The starting design is a nanobody modeled against the bromodomain of the histone acetyltransferase GCN5 from Candida glabrata.

Target sequence: PKRGPHYAAIQNILVELQNHAAAWPFLRPVNKEEVPDYYEFIKEPMDLSTMELKLENNKYEKMEEFIYDARLVCNNCRLYNGENTSYYKYANRLEKFFNNKVKEI

Starting nanobody: QVQLVESGGGMVQPGGSLRLSCAASGFTLSRYPISWVRRAPGKGPEWVSTIDQILPEINYADSVKGRFTISRDNAKNTLYLQMNSLKPEDTALYYCAAHISYLAPEHWGQGTQVTVSS

The predicted pose of the binder on its target:
Amino acid sequence: PKRGPHYAAIQNILVELQNHAAAWPFLRPVNKEEVPDYYEFIKEPMDLSTMELKLENNKYEKMEEFIYDARLVCNNCRLYNGENTSYYKYANRLEKFFNNKVKEI
Amino acid sequence: QVQLVESGGGMVQPGGSLRLSCAASGFTLSRYPISWVRRAPGKGPEWVSTIDQILPEINYADSVKGRFTISRDNAKNTLYLQMNSLKPEDTALYYCAAHISYLAPEHWGQGTQVTVSS
């Protein structure tokens, strides 16, 4: 199969994100039936499983595209949830972890 | 399928102790925030305590501080509530509740009854 130039690096970081303790809210798309207003409020939904599918379909030609999606996961969470919620804090911890991994490239 | 089963309730005299258990199946208990919640007769739910791997500070409702201790045994996939110095006001149906899906409603057990009376 045809792989982009960043496939291995992105796959490694994505696996680490998926295994992070704070990642559990972001592993799958938000369930519209359980959260009916979410997709009306969040216009660019993103989650770690969708990022994995994008990687496997060669949608990440540049590292910056992957970084955009990872930040979108965390930014959407902070947009939808209040600053005092556990979810907001989980997003902060996950993004800090991600930032450190990106620096190490 | 996610399932939470509480046990360990019963009738106890004031000043007594009980340990409640919440056995989880269908998910790994240690990965998610898990809470004890109680419902006294004629009242709505009252949060008791939450244990969370990510947010390590354990807090308790003011009404139970110093008397109740939340803990878990990851090998048994079980949550505990040690209740000491029980008072009649602690009489309630005690539930464990889990947030395992983002923004979705919590999963709840059936509850275990604790009755504190002379």

Residues are numbered sequentially along each chain, not by an antibody scheme. In the binder's CDR1, Y32 and P33 rest against target W24. In CDR2, D52 hydrogen-bonds to target Y90, while Q53, I54 and L55 cover a patch running from target A21 and A22 to the helix bearing S86, K89 and Y90. CDR3 sets Y102 and L103 into a largely hydrophobic site formed by target P25, F26, V30, V35, Y38, Y80 and Y87.

All structures and effects described here are computed predictions, not measurements. Each variant is compared with the reference, the best design up to that point.

## Variant 1: position 54

It seems from the prediction that I to V at position 54, placed in the starting design, is favorable to binding. Valine keeps isoleucine's contacts with target A21, A22 and Y90 and adds R93, through both packing and a backbone hydrogen bond. Binder Q53 also gains a hydrogen bond to the backbone of target A21. The smaller side chain may let CDR2 settle closer. This variant becomes the reference.

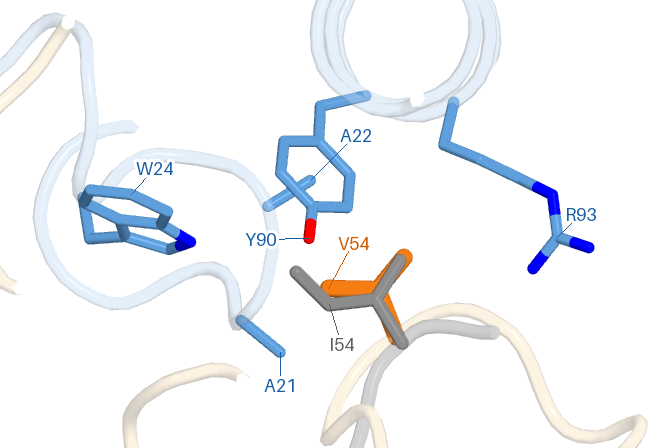
I to V at position 54, with the old side chain gray, the new one orange, and target A21, A22, W24, Y90 and R93 blue. These views use one predicted model apiece and draw its polar contacts as dashes; the text counts only contacts that most of the models share.

## Variant 2: position 54

With V to L at position 54, the binder is predicted to hold the target far less firmly. Leucine retains the backbone bond to target R93 but no longer packs against it. Binder Q53 loses its bond to target A21, and binder L55 leaves target S86 and Y90, suggesting that the longer side chain displaces its neighbors. Valine stays.

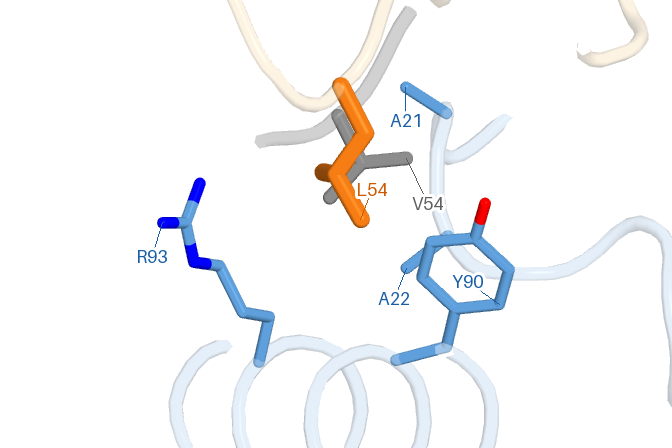
V to L at position 54, with target A21, A22, Y90 and R93.

## Variant 3: position 52

Introduced into the binder, D to E at position 52 gives a predicted affinity that is severely compromised. Aspartate packs against and hydrogen-bonds to target Y90, whereas the glutamate variant cannot be placed reliably. Since the charge is unchanged, the extra length is the likely difficulty. Aspartate is retained.

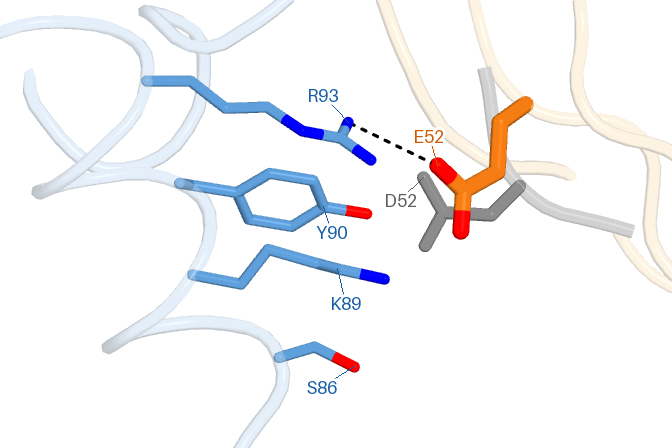
D to E at position 52, with target S86, K89, Y90 and R93.

## Variant 4: positions 32 and 101

The modeled complex suggests that Y to H at position 32 together with S to K at position 101 tightens binding relative to the reference. Histidine lies against target W24, as tyrosine does. In CDR3, serine only grazes target W24 and Y87, while lysine forms a salt bridge with target E34. Binder R31 gains hydrogen bonds to the target backbone at N19 and H20, although binder L55, Y102 and A104 lose some packing.

The charge pair is an attractive explanation, but neither mutation is tested alone. Both pass into the new reference.

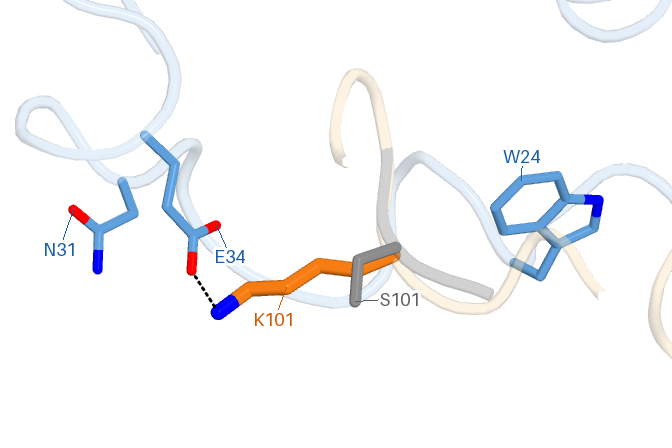
S to K at position 101, with target W24, N31 and E34.

## Variant 5: position 32

After H to D at position 32, the modeled interface is plausibly much less stable. Histidine leans on target W24, but with aspartate no dependable arrangement emerges. Tyrosine and histidine both offer a ring to the indole, and a small carboxylate is probably a poor substitute. The reference keeps histidine.

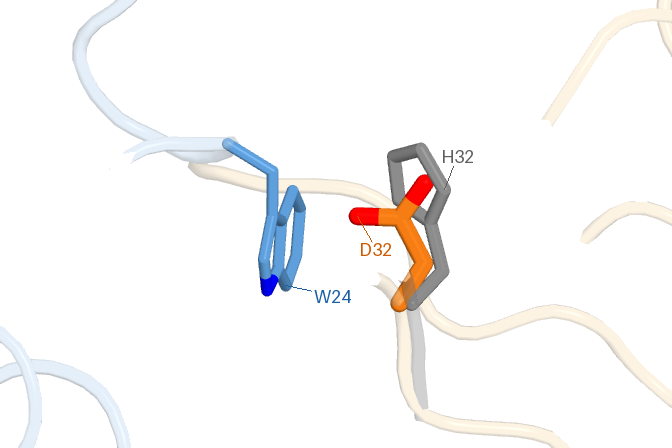
H to D at position 32, laid onto the reference pose beside target W24.

## Variant 6: positions 54 and 102

It seems that V to W at position 54 combined with Y to M at position 102 is strongly unfavorable to predicted binding. The variant's placement is uncertain, so its contacts cannot be read. Tryptophan may crowd valine's site beside target A21 and Y90, and methionine cannot reproduce tyrosine's hydrogen bond to target N81. Either or both could be responsible, and neither is kept.

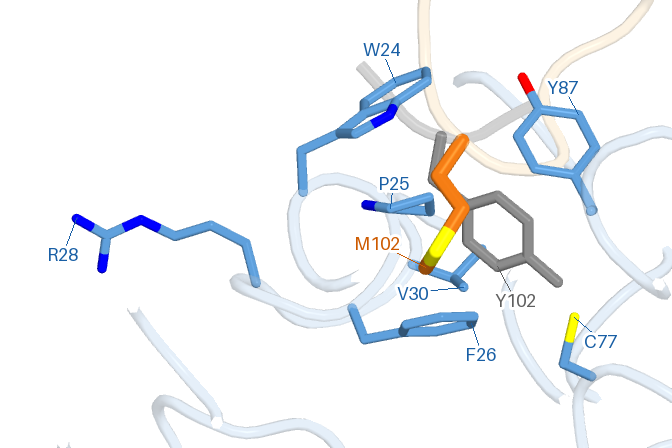
Y to M at position 102, with target residues including P25, F26, V30 and Y87.

## Variant 7: position 102

With Y to A at position 102, the binder is expected to hold the target much less firmly. Tyrosine fits among target P25, V30 and Y87 and hydrogen-bonds to N81. Alanine has neither ring nor hydroxyl, and the complex is no longer well defined. This single mutation points to Y102 as an anchor, and it remains.

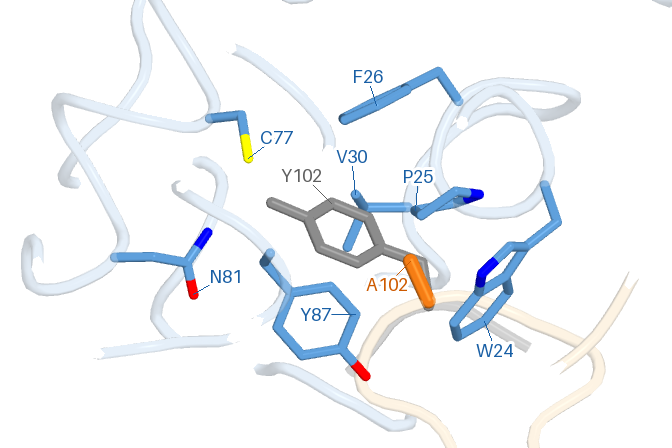
Y to A at position 102, with target residues including P25, V30, N81 and Y87.

## Variant 8: position 103

Introduced into CDR3, L to F at position 103 sharply compromises the computed affinity. Leucine nestles among target V30, V35, Y38, Y80 and Y87, with a backbone hydrogen bond to Y87. Phenylalanine yields no trustworthy pose. Both are hydrophobic, so the site presumably selects for size and shape. Leucine stays.

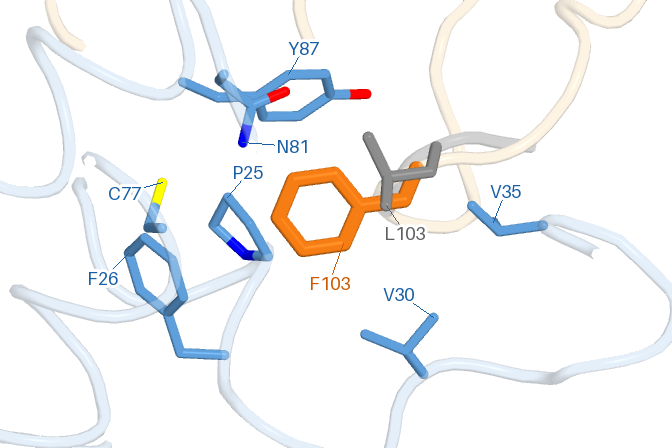
L to F at position 103, with target residues including F26, V30, V35 and Y87.

## Variant 9: position 99

The modeled complex suggests that H to D at position 99, versus the reference, tightens binding. Histidine at this CDR3 position touches only target W24. Aspartate preserves that contact and also packs against and hydrogen-bonds to target Y87. Binder Y102 regains target F26, while binder R31 loses its bonds to target N19 and H20.

A carboxylate is a good acceptor for a tyrosine hydroxyl, which may explain why aspartate suits this position better than position 32. The variant becomes the reference.

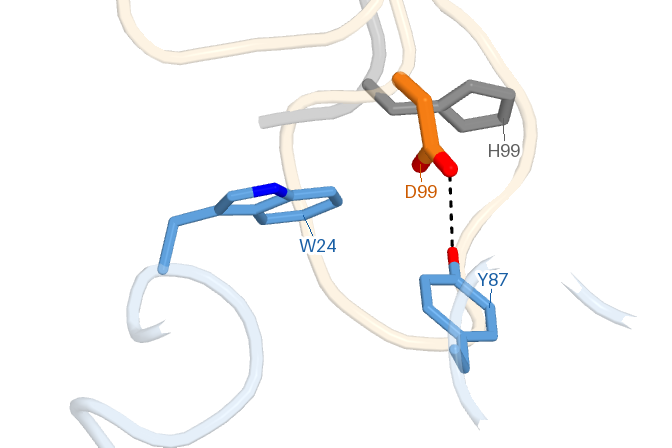
H to D at position 99, with target W24 and Y87.

## Variant 10: position 54

After V to I at position 54, which restores the starting residue, the predicted interface is plausibly less stable. Both residues now touch target A21, A22 and Y90 and make the backbone bond to R93, so the contacts do not explain the difference. The result agrees with the earlier preference for valine, which is retained.

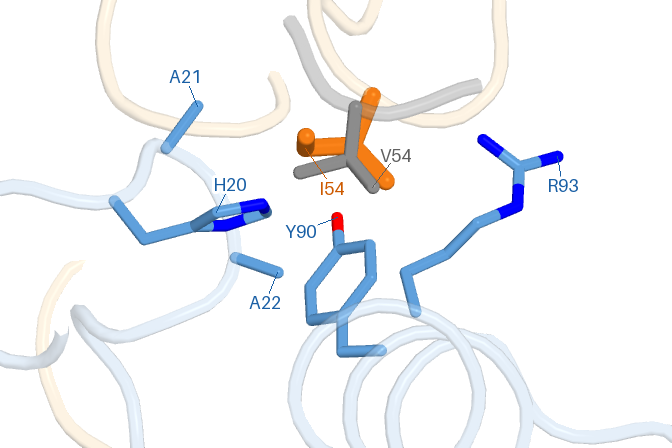
V to I at position 54, with target H20, A21, A22, Y90 and R93.

## Variant 11: position 100

It seems from the model that I to Y at position 100 is highly unfavorable to binding. This CDR3 isoleucine merely brushes target W24, yet the tyrosine variant has no reliable binding geometry. So light a contact hardly accounts for the loss; the larger ring may disturb the loop itself. The reference is unchanged.

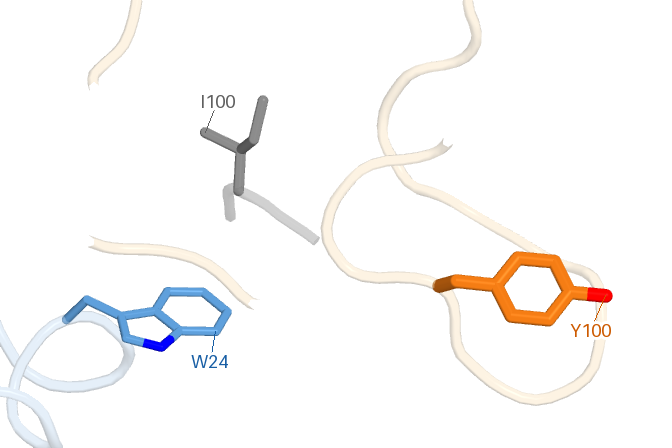
I to Y at position 100, laid onto the reference pose beside target W24.

## Variant 12: position 56

With P to D at position 56, the binder is predicted to hold the target more firmly. The CDR2 proline only skims target R93, and aspartate makes no persistent target contact. Elsewhere, binder L55 gains packing against target R93, and binder R31 meets target A21 and forms a backbone hydrogen bond to W24. Binder Y102 loses target F26.

The benefit appears indirect, perhaps arising from a freer backbone or from negative charge near target R93. This variant becomes the reference.

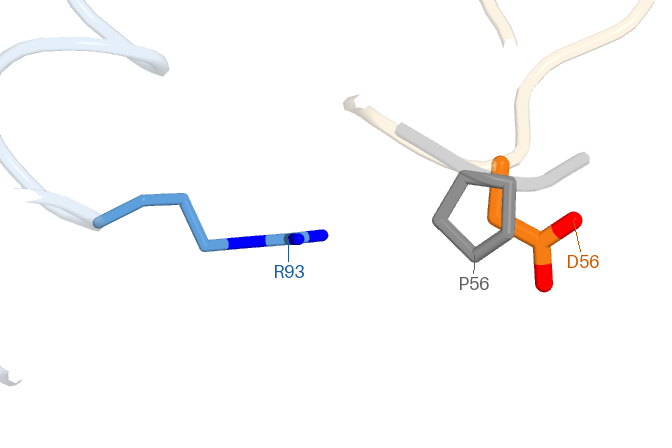
P to D at position 56, with target R93.

## Variant 13: position 55

Introduced into CDR2, L to T at position 55 gives a predicted affinity that is roughly conserved. Leucine spans target S86, K89, Y90 and R93. Threonine packs against only K89 and Y90 but keeps the backbone bond to R93. Binder D52 gains a hydrogen bond to target S86, and binder E57 packs against target K89, which may compensate. With no clear gain, leucine stays.

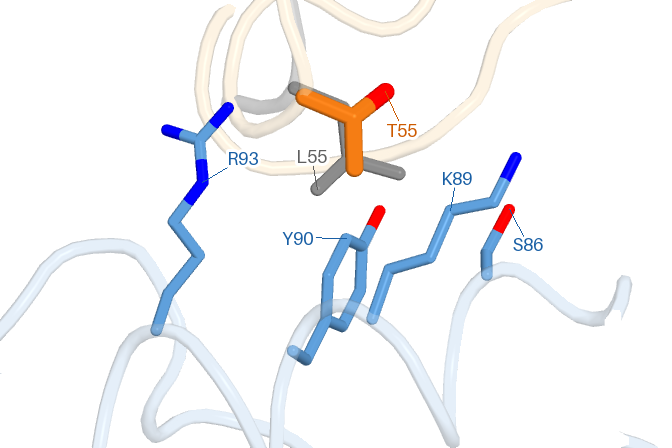
L to T at position 55, with target S86, K89, Y90 and R93.

## Variant 14: position 55

The modeled complex suggests that L to Y at position 55 greatly loosens binding. Of leucine's target partners, tyrosine keeps only R93, without the backbone bond, and binder R31 loses target A21. The ring is probably too large to lie along this stretch of helix. The mutation is set aside.

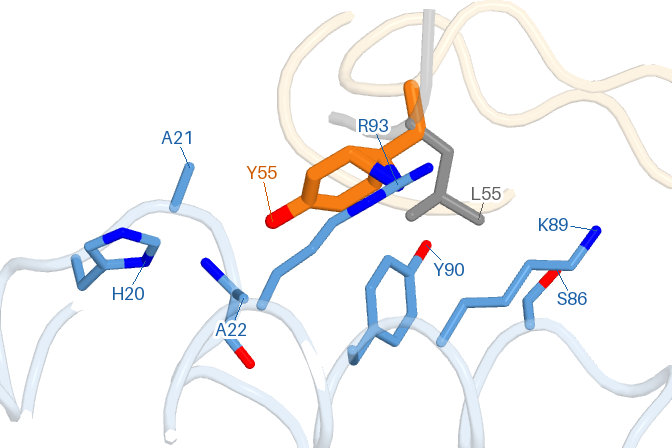
L to Y at position 55, with target residues including A21, S86, K89, Y90 and R93.

## Variant 15: position 33

After P to V at position 33, the computed interface is plausibly less stable. Proline sits against target W24, whereas valine gives this up for glancing contact with target S86 and Y90. The proline ring likely provides both a surface for the indole and a restraint on CDR1. Proline is kept.

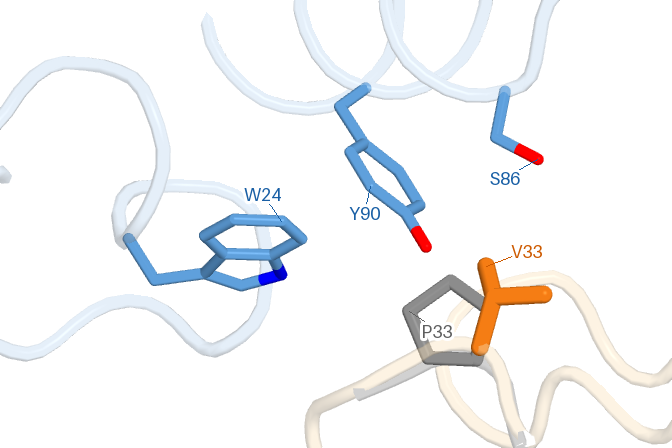
P to V at position 33, with target W24, S86 and Y90.

## Variant 16: position 55

It seems that L to V at position 55, placed in the reference, is largely inconsequential for predicted binding. Valine touches only target Y90. Binder P33 and D99 lose target W24, and binder L103 loses its backbone bond to target Y87. As with threonine, new contacts from binder D52 to target S86 and from binder E57 to target K89 may offset the losses. The reference stands.

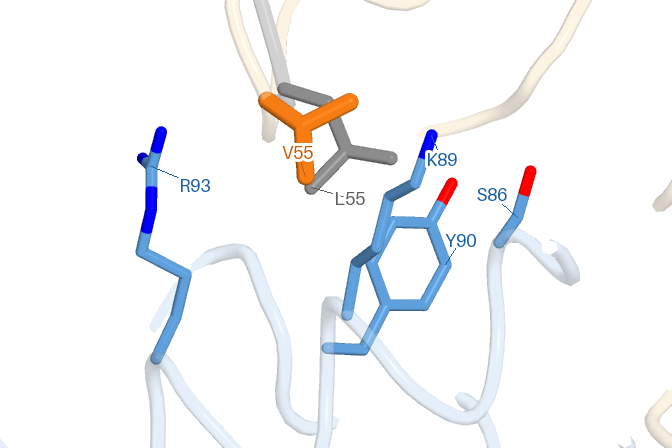
L to V at position 55, with target S86, K89, Y90 and R93.

## What the target favors

The best design of the series is variant 12, predicted to bind far better than the start. It carries Y to H at position 32, I to V at 54, P to D at 56, H to D at 99 and S to K at 101, and its interface is modeled with confidence.

Final nanobody: QVQLVESGGGMVQPGGSLRLSCAASGFTLSRHPISWVRRAPGKGPEWVSTIDQVLDEINYADSVKGRFTISRDNAKNTLYLQMNSLKPEDTALYYCAADIKYLAPEHWGQGTQVTVSS

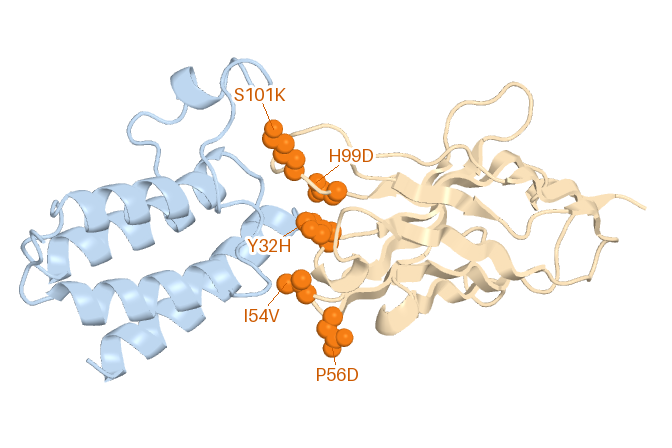
The whole final complex, with the target pale blue, the binder pale orange and side chains that differ from the start as orange spheres.

The predictions favor a CDR3 that fills the target's hydrophobic site with tyrosine at 102, hydrogen-bonded to target N81, and leucine at 103, supported by aspartate at 99 bonding to target Y87. Against target W24 they favor rings, with histidine at 32 and proline at 33. Lysine at 101 pairs with target E34, though its benefit is seen only together with histidine at 32.

In CDR2 the predictions favor compact side chains: aspartate at 52 for target Y90, valine at 54 beside target A21 and A22, and aspartate over proline at 56. Position 55 accepts leucine, threonine or valine about equally.

The main predicted liability is added bulk, as with glutamate at 52, leucine or isoleucine at 54, tyrosine at 55 or 100, and phenylalanine at 103. Giving up a contacting ring, through aspartate at 32, valine at 33 or alanine at 102, is also disfavored.